# Reading an antibody interface with HU-beta, one mutant at a time

Our target is the DNA-binding protein HU-beta (HupB) from Alphaproteobacteria: MNKAELAKAISDKAGITRAQAGDAIDTFVDSIVAAGKKGDTVQLAGFGTFHAKHREAREVRNPRTGEKMTSKAKTSLAFRPASALKDI

Our starting binder is an antibody Fv: VH: QVQLVQSGAEVKKPGASVKVSCKAFGYTFDVYDIHWVRQAPGQGLEWVGWIDPYSGETNYAQKFQGRVTMTRDTSISTAYMELSRLRSDDTAVYYCARAGLVLKYFDIWGQGTMVTVSS VL: DIQMTQSPSSVSASVGDRVTIACRASESIDSSLNWYQQRPGKAPQLLIYAASSLKSGVPSRFSGSGSGTDFTLTINSLQPEDFATYYCQQTKEDPFTFGGGTKLEIK

A model of the two together, with the target as the first chain:
Amino acid sequence: MNKAELAKAISDKAGITRAQAGDAIDTFVDSIVAAGKKGDTVQLAGFGTFHAKHREAREVRNPRTGEKMTSKAKTSLAFRPASALKDI
Amino acid sequence: QVQLVQSGAEVKKPGASVKVSCKAFGYTFDVYDIHWVRQAPGQGLEWVGWIDPYSGETNYAQKFQGRVTMTRDTSISTAYMELSRLRSDDTAVYYCARAGLVLKYFDIWGQGTMVTVSS
Amino acid sequence: DIQMTQSPSSVSASVGDRVTIACRASESIDSSLNWYQQRPGKAPQLLIYAASSLKSGVPSRFSGSGSGTDFTLTINSLQPEDFATYYCQQTKEDPFTFGGGTKLEIK
Repeated sequence: MNKAELAKAISDKAGITRAQAGDAIDTFVDSIVAAGKKGDTVQLAGFGTFHAKHREAREVRNPRTGEKMTSKAKTSLAFRPASALKDI
Repeated sequence: QVQLVQSGAEVKKPGASVKVSCKAFGYTFDVYDIHWVRQAPGQGLEWVGWIDPYSGETNYAQKFQGRVTMTRDTSISTAYMELSRLRSDDTAVYYCARAGLVLKYFDIWGQGTMVTVSS
Repeated sequence: DIQMTQSPSSVSASVGDRVTIACRASESIDSSLNWYQQRPGKAPQLLIYAASSLKSGVPSRFSGSGSGTDFTLTINSLQPEDFATYYCQQTKEDPFTFGGGTKLEIK
């Protein structure tokens, strides 16, 4: 299922246009990304929680030269399913 | 009524600086990036750069590095673009636009601010 | 930087015509391509995003297609309000470059 198919399903159920459903999907994913950047979560009861993982910069070795260098800090998105959905 | 409202037209001399404001209404300001785009008279659209209103992180087109500074004040939902050492070819309409984080389309644009640089 | 080349630079057409505007990227941008309409003296307005997705409120006579490097905006049954300049934009990577524009004029 791609975004267009999901937008159709939302459109049919909610009685809005597919374009409006697409806008809603875009807002949803953007809100999750923005929350992750802030260190906040998006919790959907019964479904799960979107959150961010943060890795701090670390001193590492360049495998080619052996020189000390700093790994980049990074933030990535993760999802933790609600307990009820861990065996579906 | 999601909108971006920009400051008024400016007339500047070469070598001066200009600061254009872009105030957001009707949405959560720090969720979306603000991009700046300019258009010289009779010409096409030229991307200047963006700011993340939450972090203050910026990225500028190479052409503007060292002359442009983008800032924001989240307490009044306002983004700013300052362009220094103005020259006559900086004469343009300057637009701000809101962009999503995943799909980076510019769905809301300010009305534009005319900046005229003349001696 | 990814260069965006639009063609034609201008086109004359009549109400009711079908018009096609091309946009080519200097390297693959997958589907990270937007189309904007700009009427004289106005800010640009989003028509299509992600190459083929129609923005809400945009008439269905507008459509977009393509992926990779070659993209097309099509206007079926041209209306008086469609006489404007059209821009493509890539958003694969910074700087988010625009095409040079296509001015659509009444014949």

The site is a helical surface. Acidic Asp23, Asp26 and Asp30 lead into nonpolar Val29, Val33 and Ala34, with Lys3 toward one end and Lys37 and Lys38 at the other.

Binder residues carry H: for the heavy chain or L: for the light, while target residues have no prefix. Numbering runs sequentially along each chain, not by an antibody scheme. Each mutant is built from, and compared with, the best design so far, the incumbent. Every structure, gain, loss and tie here is a computed estimate, not a measurement.

## 1. H:D52Y

H:Asp52, in CDR-H2, forms a salt bridge with Lys37. Would you label H:D52Y a gain, a loss or neutral for predicted binding?

Prediction: Neutral, so the starting design stays.

The tyrosine packs against Lys37. H:Leu101 also reaches Lys37 and H:Val102 meets Val33, while H:Tyr32 leaves Asp30. The added packing may offset the lost charge pair.

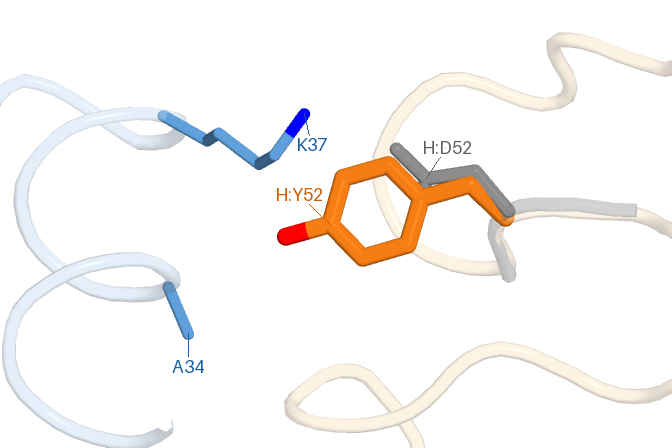
H:D52Y beside Ala34 and Lys37, with the old side chain gray, the new one orange and target residues blue. Throughout, dashed lines are the polar contacts of just the one model drawn; the text counts only contacts that most of the models share.

## 2. H:L103Y

H:Leu103, in CDR-H3, only grazes Lys3 and Asp26. Is the H:L103Y mutant a stronger binder in the model?

Prediction: No, it should bind about as well, and the incumbent stays.

The ring lies against Lys3, Asp26 and Val29. Extra contact here is apparently not enough by itself.

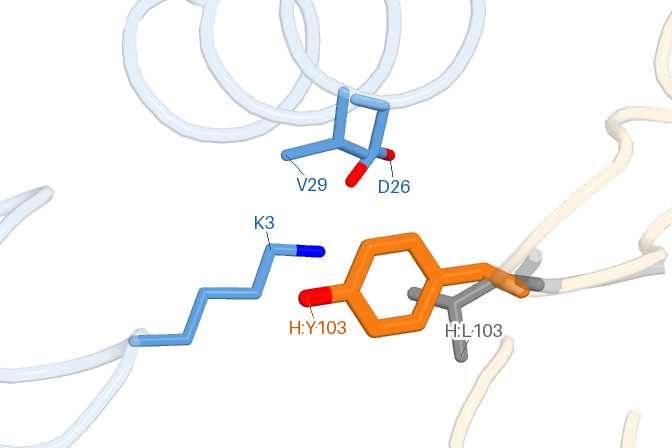
H:L103Y with Lys3, Asp26 and Val29.

## 3. H:L101Y

H:Leu101, in CDR-H3, rests on Val33 and Ala34, and its backbone hydrogen-bonds to Asp30. Does H:L101Y reduce the predicted affinity?

Prediction: Yes, affinity seems to fall sharply.

The mutant cannot be placed reliably on the target. Perhaps a bulky ring with a polar tip fits this nonpolar patch poorly.

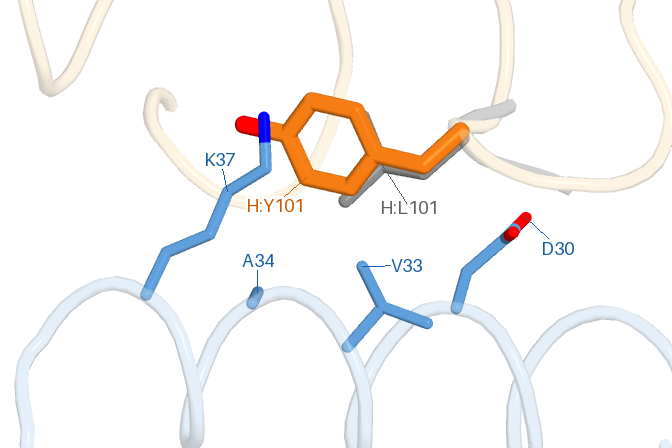
H:L101Y with Asp30, Val33, Ala34 and Lys37.

## 4. H:Y32N and H:Y54K

H:Tyr32, in CDR-H1, lies against Asp30, and H:Tyr54, in CDR-H2, against Lys38. Are H:Y32N and H:Y54K together likely to hurt the interaction?

Prediction: Yes, they likely hurt it badly.

No dependable bound arrangement emerges. Losing the rings could matter, as could putting lysine near Lys38, but we cannot separate the effects.

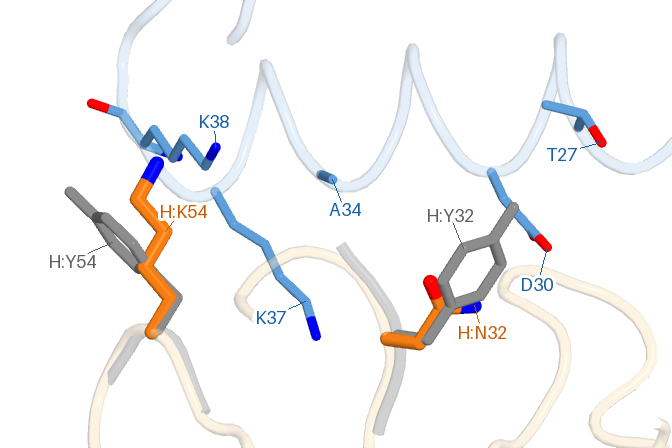
H:Y32N and H:Y54K laid onto the earlier design's pose, with Asp30, Lys37 and Lys38.

## 5. H:V31D

H:Val31, in CDR-H1, touches Ala34. In which direction, if any, does H:V31D move predicted binding?

Prediction: Upward. Binding improves, and this mutant becomes the incumbent.

The aspartate keeps the Ala34 contact and adds a salt bridge to Lys38. It probably helps by complementing the site's basic end without giving up packing.

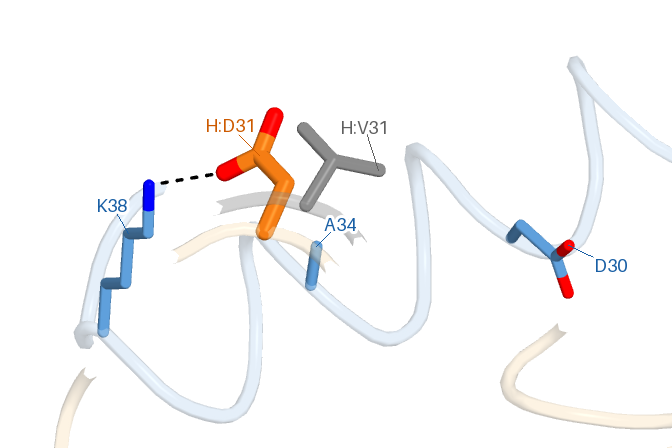
H:V31D with Asp30, Ala34 and Lys38.

## 6. H:D33L

In the incumbent, H:Asp33 of CDR-H1 forms a salt bridge with Lys37. Is H:D33L a predicted gain, a loss or neutral?

Prediction: A loss.

Leucine finds no lasting partner. H:Val102 gains packing on Val33 and H:Leu103 on Asp26, while H:Tyr32 leaves Asp30. These shifts apparently fail to replace an acid near Lys37.

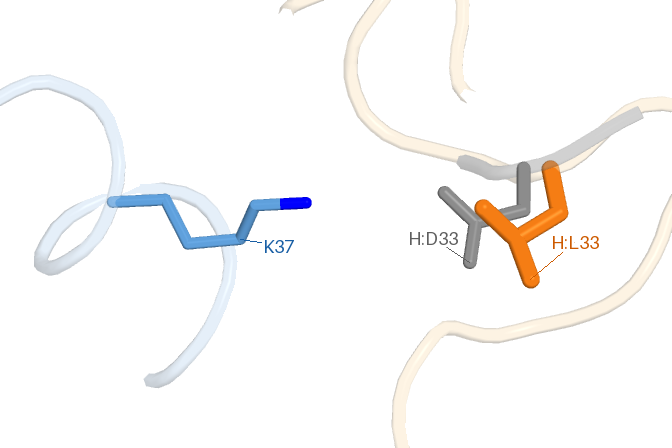
H:D33L with Lys37.

## 7. H:L103I and L:K55Y

H:Leu103 brushes Lys3 and Asp26, while L:Lys55, in CDR-L2, forms a salt bridge with Asp23. Do H:L103I and L:K55Y make a stronger predicted binder?

Prediction: No, a weaker one.

Isoleucine stays as peripheral as leucine, and tyrosine merely packs against Asp23. The lost charge pair is a plausible cause, though neither mutation is tested alone.

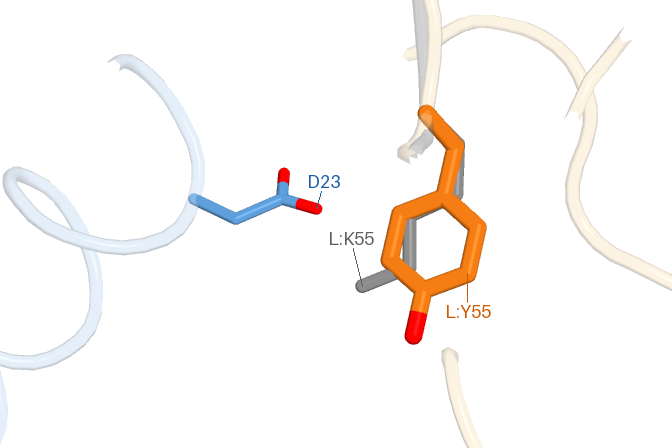
L:K55Y with Asp23.

## 8. H:L103K and H:Y105T

H:Leu103 skims Lys3 and Asp26, whereas its CDR-H3 neighbour H:Tyr105 both packs against Asp26 and hydrogen-bonds to it. Do H:L103K and H:Y105T reduce the computed affinity?

Prediction: Yes, affinity seems to drop steeply.

The lysine hardly reaches Asp26, and the short threonine holds no steady contact. The pair probably gives up a hold on Asp26 without supplying another.

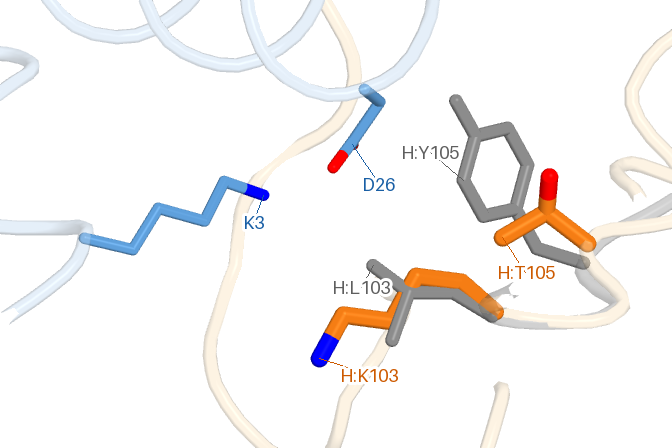
H:L103K and H:Y105T with Lys3 and Asp26.

## 9. H:L103Y and L:Y49R

The framework residue L:Tyr49 hydrogen-bonds to Lys3 and Asp26 and packs against the latter. H:Leu103 only grazes both. Is combining H:L103Y with L:Y49R likely to hurt the interaction?

Prediction: No, it should help. Both mutations join H:V31D in the incumbent.

The arginine forms salt bridges with Asp23 and Asp26 and hydrogen-bonds to the Gly22 backbone, though it sits near the like charge of Lys3. H:Tyr103 packs against Lys3, Asp26 and Val29, and its backbone bonds to Asp30. Elsewhere, H:Val102 gains Val33 and H:Tyr32 loses Asp30. Since H:L103Y alone is neutral in the starting design, the benefit probably comes from arginine meeting the acids, perhaps with the tyrosine's help.

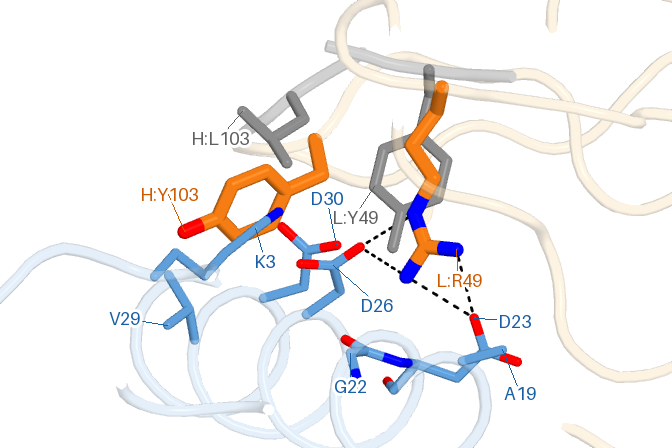
H:L103Y and L:Y49R with Lys3, Gly22, Asp23, Asp26, Val29 and Asp30.

## 10. H:V102I and H:Y105K

In CDR-H3, H:Val102 sits on Val29 and Val33 with its backbone bonded to Asp30, and H:Tyr105 holds Asp26. Which way, if at all, do H:V102I and H:Y105K move modelled binding?

Prediction: Downward, and by a long way.

Isoleucine keeps valine's contacts, and lysine forms salt bridges with Asp23 and Asp26. L:Arg49 gains packing on Asp26, but H:Tyr103 loses its backbone bond to Asp30. These contacts do not explain so large a fall.

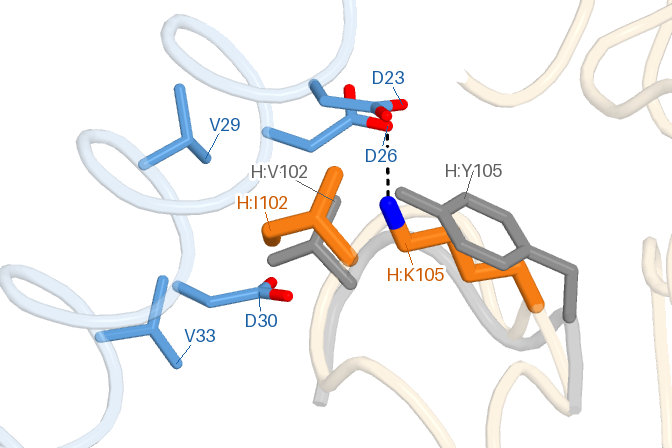
H:V102I and H:Y105K with Asp23, Asp26, Val29, Asp30 and Val33.

## 11. H:Y105K

Now take H:Y105K alone, replacing the ring that packs against and hydrogen-bonds to Asp26. Would you predict gain, loss or no change?

Prediction: A loss, though smaller than the pair's.

The same salt bridges appear, and H:Tyr103 again loses its bond to Asp30. Lysine may add little where L:Arg49 already serves those acids, while the ring may support the loop. The comparison also suggests that H:V102I carries a cost, at least alongside this lysine.

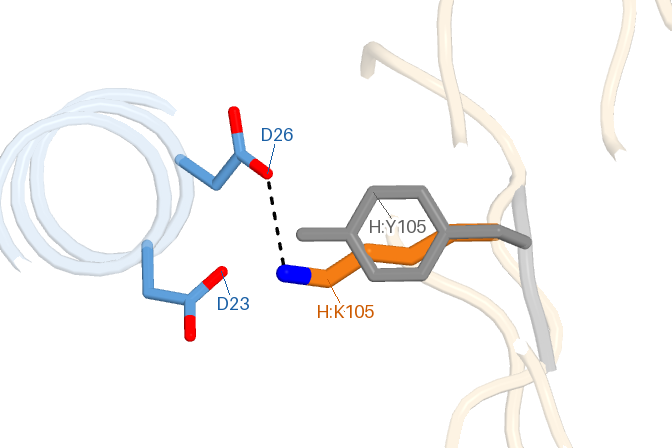
H:Y105K with Asp23 and Asp26.

## 12. H:Y54D and H:V102M

H:Tyr54 leans on Lys38, and H:Val102 on Val29 and Val33. Is the mutant with H:Y54D and H:V102M expected to be a stronger binder?

Prediction: No, it is a much weaker one.

The aspartate touches Lys38 without forming a salt bridge. Methionine keeps Val29 and the backbone bond to Asp30 but loses Val33, while H:Tyr103 gains packing on Asp30. A poorer fit at either mutated position could be responsible.

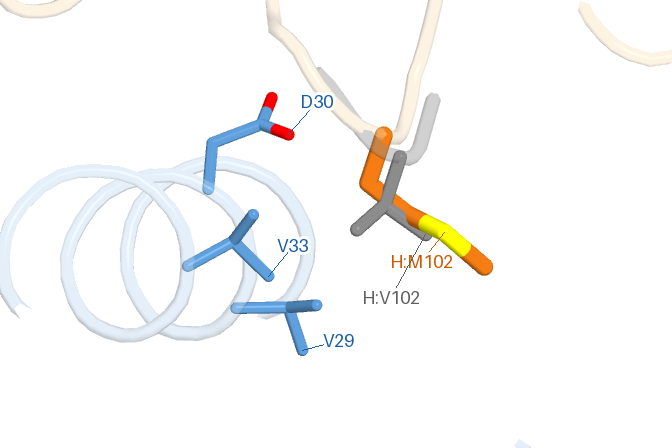
H:V102M with Val29, Asp30 and Val33.

## 13. H:D52T

We return to H:Asp52 and its salt bridge with Lys37. Does H:D52T reduce the predicted affinity?

Prediction: No, affinity seems steady, and the incumbent stays.

Threonine makes no persistent contact, and H:Asp30 loses its bridge to Lys38. As with tyrosine at this position, H:Leu101 picks up Lys37, which may compensate.

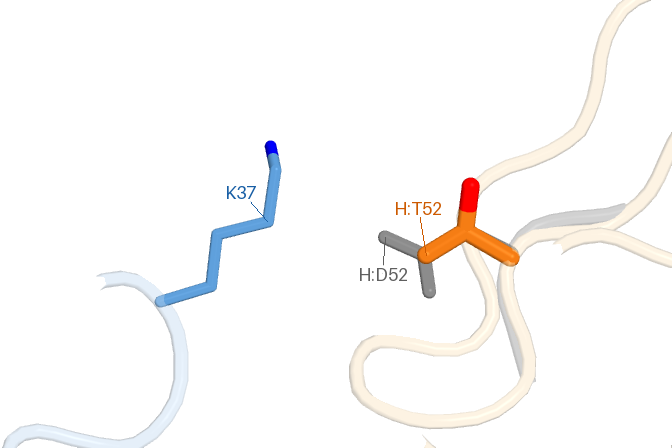
H:D52T with Lys37.

## 14. H:G100R and L:S53D

H:Gly100, in CDR-H3, scarcely meets Asp30, and L:Ser53, in CDR-L2, has no regular target partner. Are H:G100R and L:S53D likely to hurt the interaction?

Prediction: No, they should help. Both enter the incumbent.

The arginine packs against Asp30, forms a salt bridge with it and hydrogen-bonds to Thr27. The aspartate pairs with Lys3. H:Tyr32 and H:Leu101 also settle against Asp30, although H:Tyr103 loses its backbone bond there, L:Arg49 lets go of Gly22 and L:Ser56 leaves Gln20. Giving underused positions complementary charges likely explains the gain, but the credit belongs to the pair.

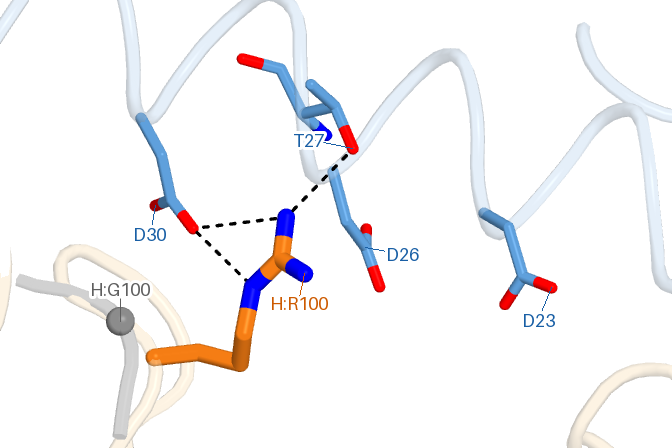
H:G100R with Asp23, Asp26, Thr27 and Asp30.

## 15. H:D30Y and H:D31W

In CDR-H1, H:Asp30 and H:Asp31 both form salt bridges with Lys38, and H:Asp31 also touches Ala34. In which direction, if any, do H:D30Y and H:D31W shift computed binding?

Prediction: Downward. Binding deteriorates.

Tyrosine only brushes Lys38, while tryptophan lies on Ser31 and Ala34. Aromatic bulk seems a poor trade for charge pairing here.

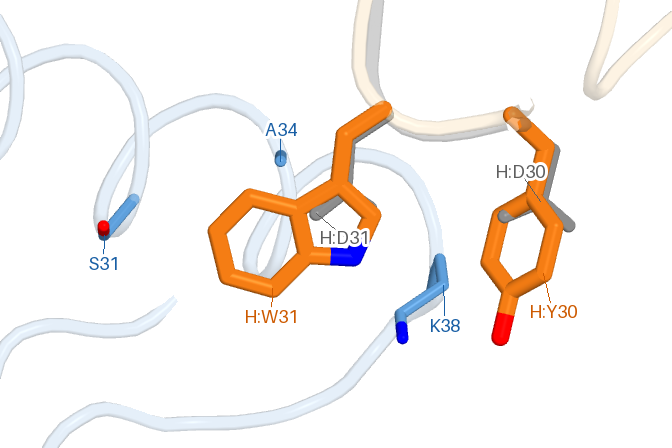
H:D30Y and H:D31W with Ser31, Ala34 and Lys38.

## 16. H:Y32N and H:Y54N

H:Tyr32 rests against Asp30 and H:Tyr54 against Lys38. How would you label the expected effect of H:Y32N with H:Y54N: gain, loss or neutral?

Prediction: Loss.

H:Asn32 hardly reaches Asp30, and H:Asn54 only skims Lys37 and Lys38. Asparagine is probably too small to replace the ring at one or both positions.

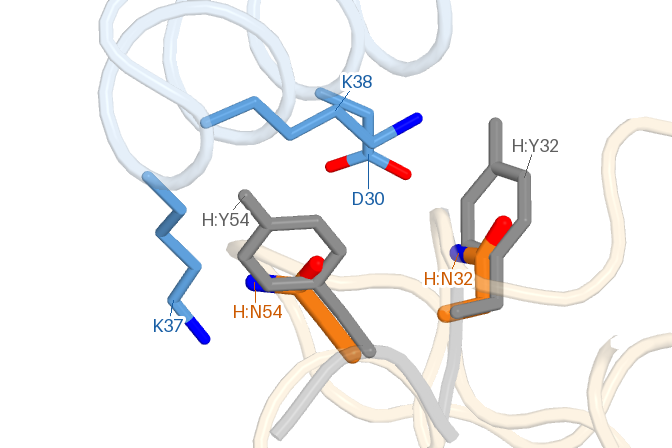
H:Y32N and H:Y54N with Asp30, Lys37 and Lys38.

## 17. H:D52Q and H:L101Y

H:Asp52 pairs with Lys37. H:Leu101 packs against Asp30, Val33 and Ala34, with a backbone bond to Asp30. Do H:D52Q and H:L101Y give a stronger predicted binder?

Prediction: No, a far weaker one.

Glutamine touches Lys37 without a salt bridge, and H:Asp30 loses its bridge to Lys38. Tyrosine keeps the backbone bond and Val33, but trades packing on Asp30 and Ala34 for Lys37. Suspicion falls on H:L101Y, which is very costly alone in the starting design, whereas other replacements of H:Asp52 are tolerated.

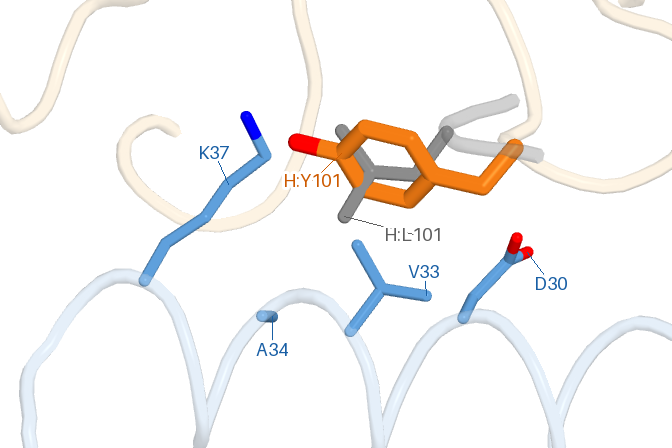
H:L101Y with Asp30, Val33, Ala34 and Lys37.

## The final design

The best design carries H:V31D, H:G100R, H:L103Y, L:Y49R and L:S53D: VH: QVQLVQSGAEVKKPGASVKVSCKAFGYTFDDYDIHWVRQAPGQGLEWVGWIDPYSGETNYAQKFQGRVTMTRDTSISTAYMELSRLRSDDTAVYYCARARLVYKYFDIWGQGTMVTVSS VL: DIQMTQSPSSVSASVGDRVTIACRASESIDSSLNWYQQRPGKAPQLLIRAASDLKSGVPSRFSGSGSGTDFTLTINSLQPEDFATYYCQQTKEDPFTFGGGTKLEIK

It is predicted to bind far better than the start, with moderate confidence in the modelled interface.

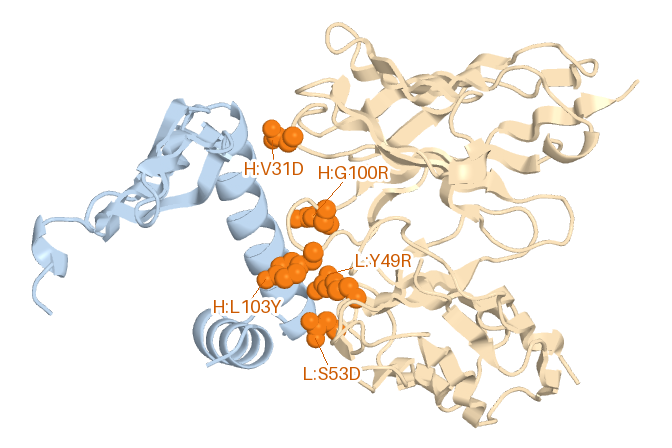
The final complex, with the target pale blue, the binder pale orange and side chains that differ from the start as orange spheres.

## What does this target want?

The predictions favor charges matched to each part of the site. Arginines at L:49 and H:100 face the acidic stretch of Asp23, Asp26 and Asp30. Aspartates at H:30 and H:31 face Lys38, and one at L:53 faces Lys3. Among the adopted mutations, only H:V31D shows a predicted gain on its own.

On the nonpolar patch, the predictions favor keeping H:Leu101 and H:Val102, aliphatic residues whose backbones also bond to Asp30. They favor tyrosine at H:105 against Asp26 and, on the evidence of paired mutations, at H:32 and H:54. H:52 is more forgiving, and H:103 accepts leucine or tyrosine.

They argue against enlarging H:101 or H:102, shrinking the contacting tyrosines, or replacing H:Asp33, the H:Asp30 and H:Asp31 pair, or possibly L:Lys55 with uncharged bulk. A new salt bridge is no guarantee either, as H:Y105K shows. The predictions favor added charge where it finds an opposite partner and leaves the useful packing of CDR-H3 in place.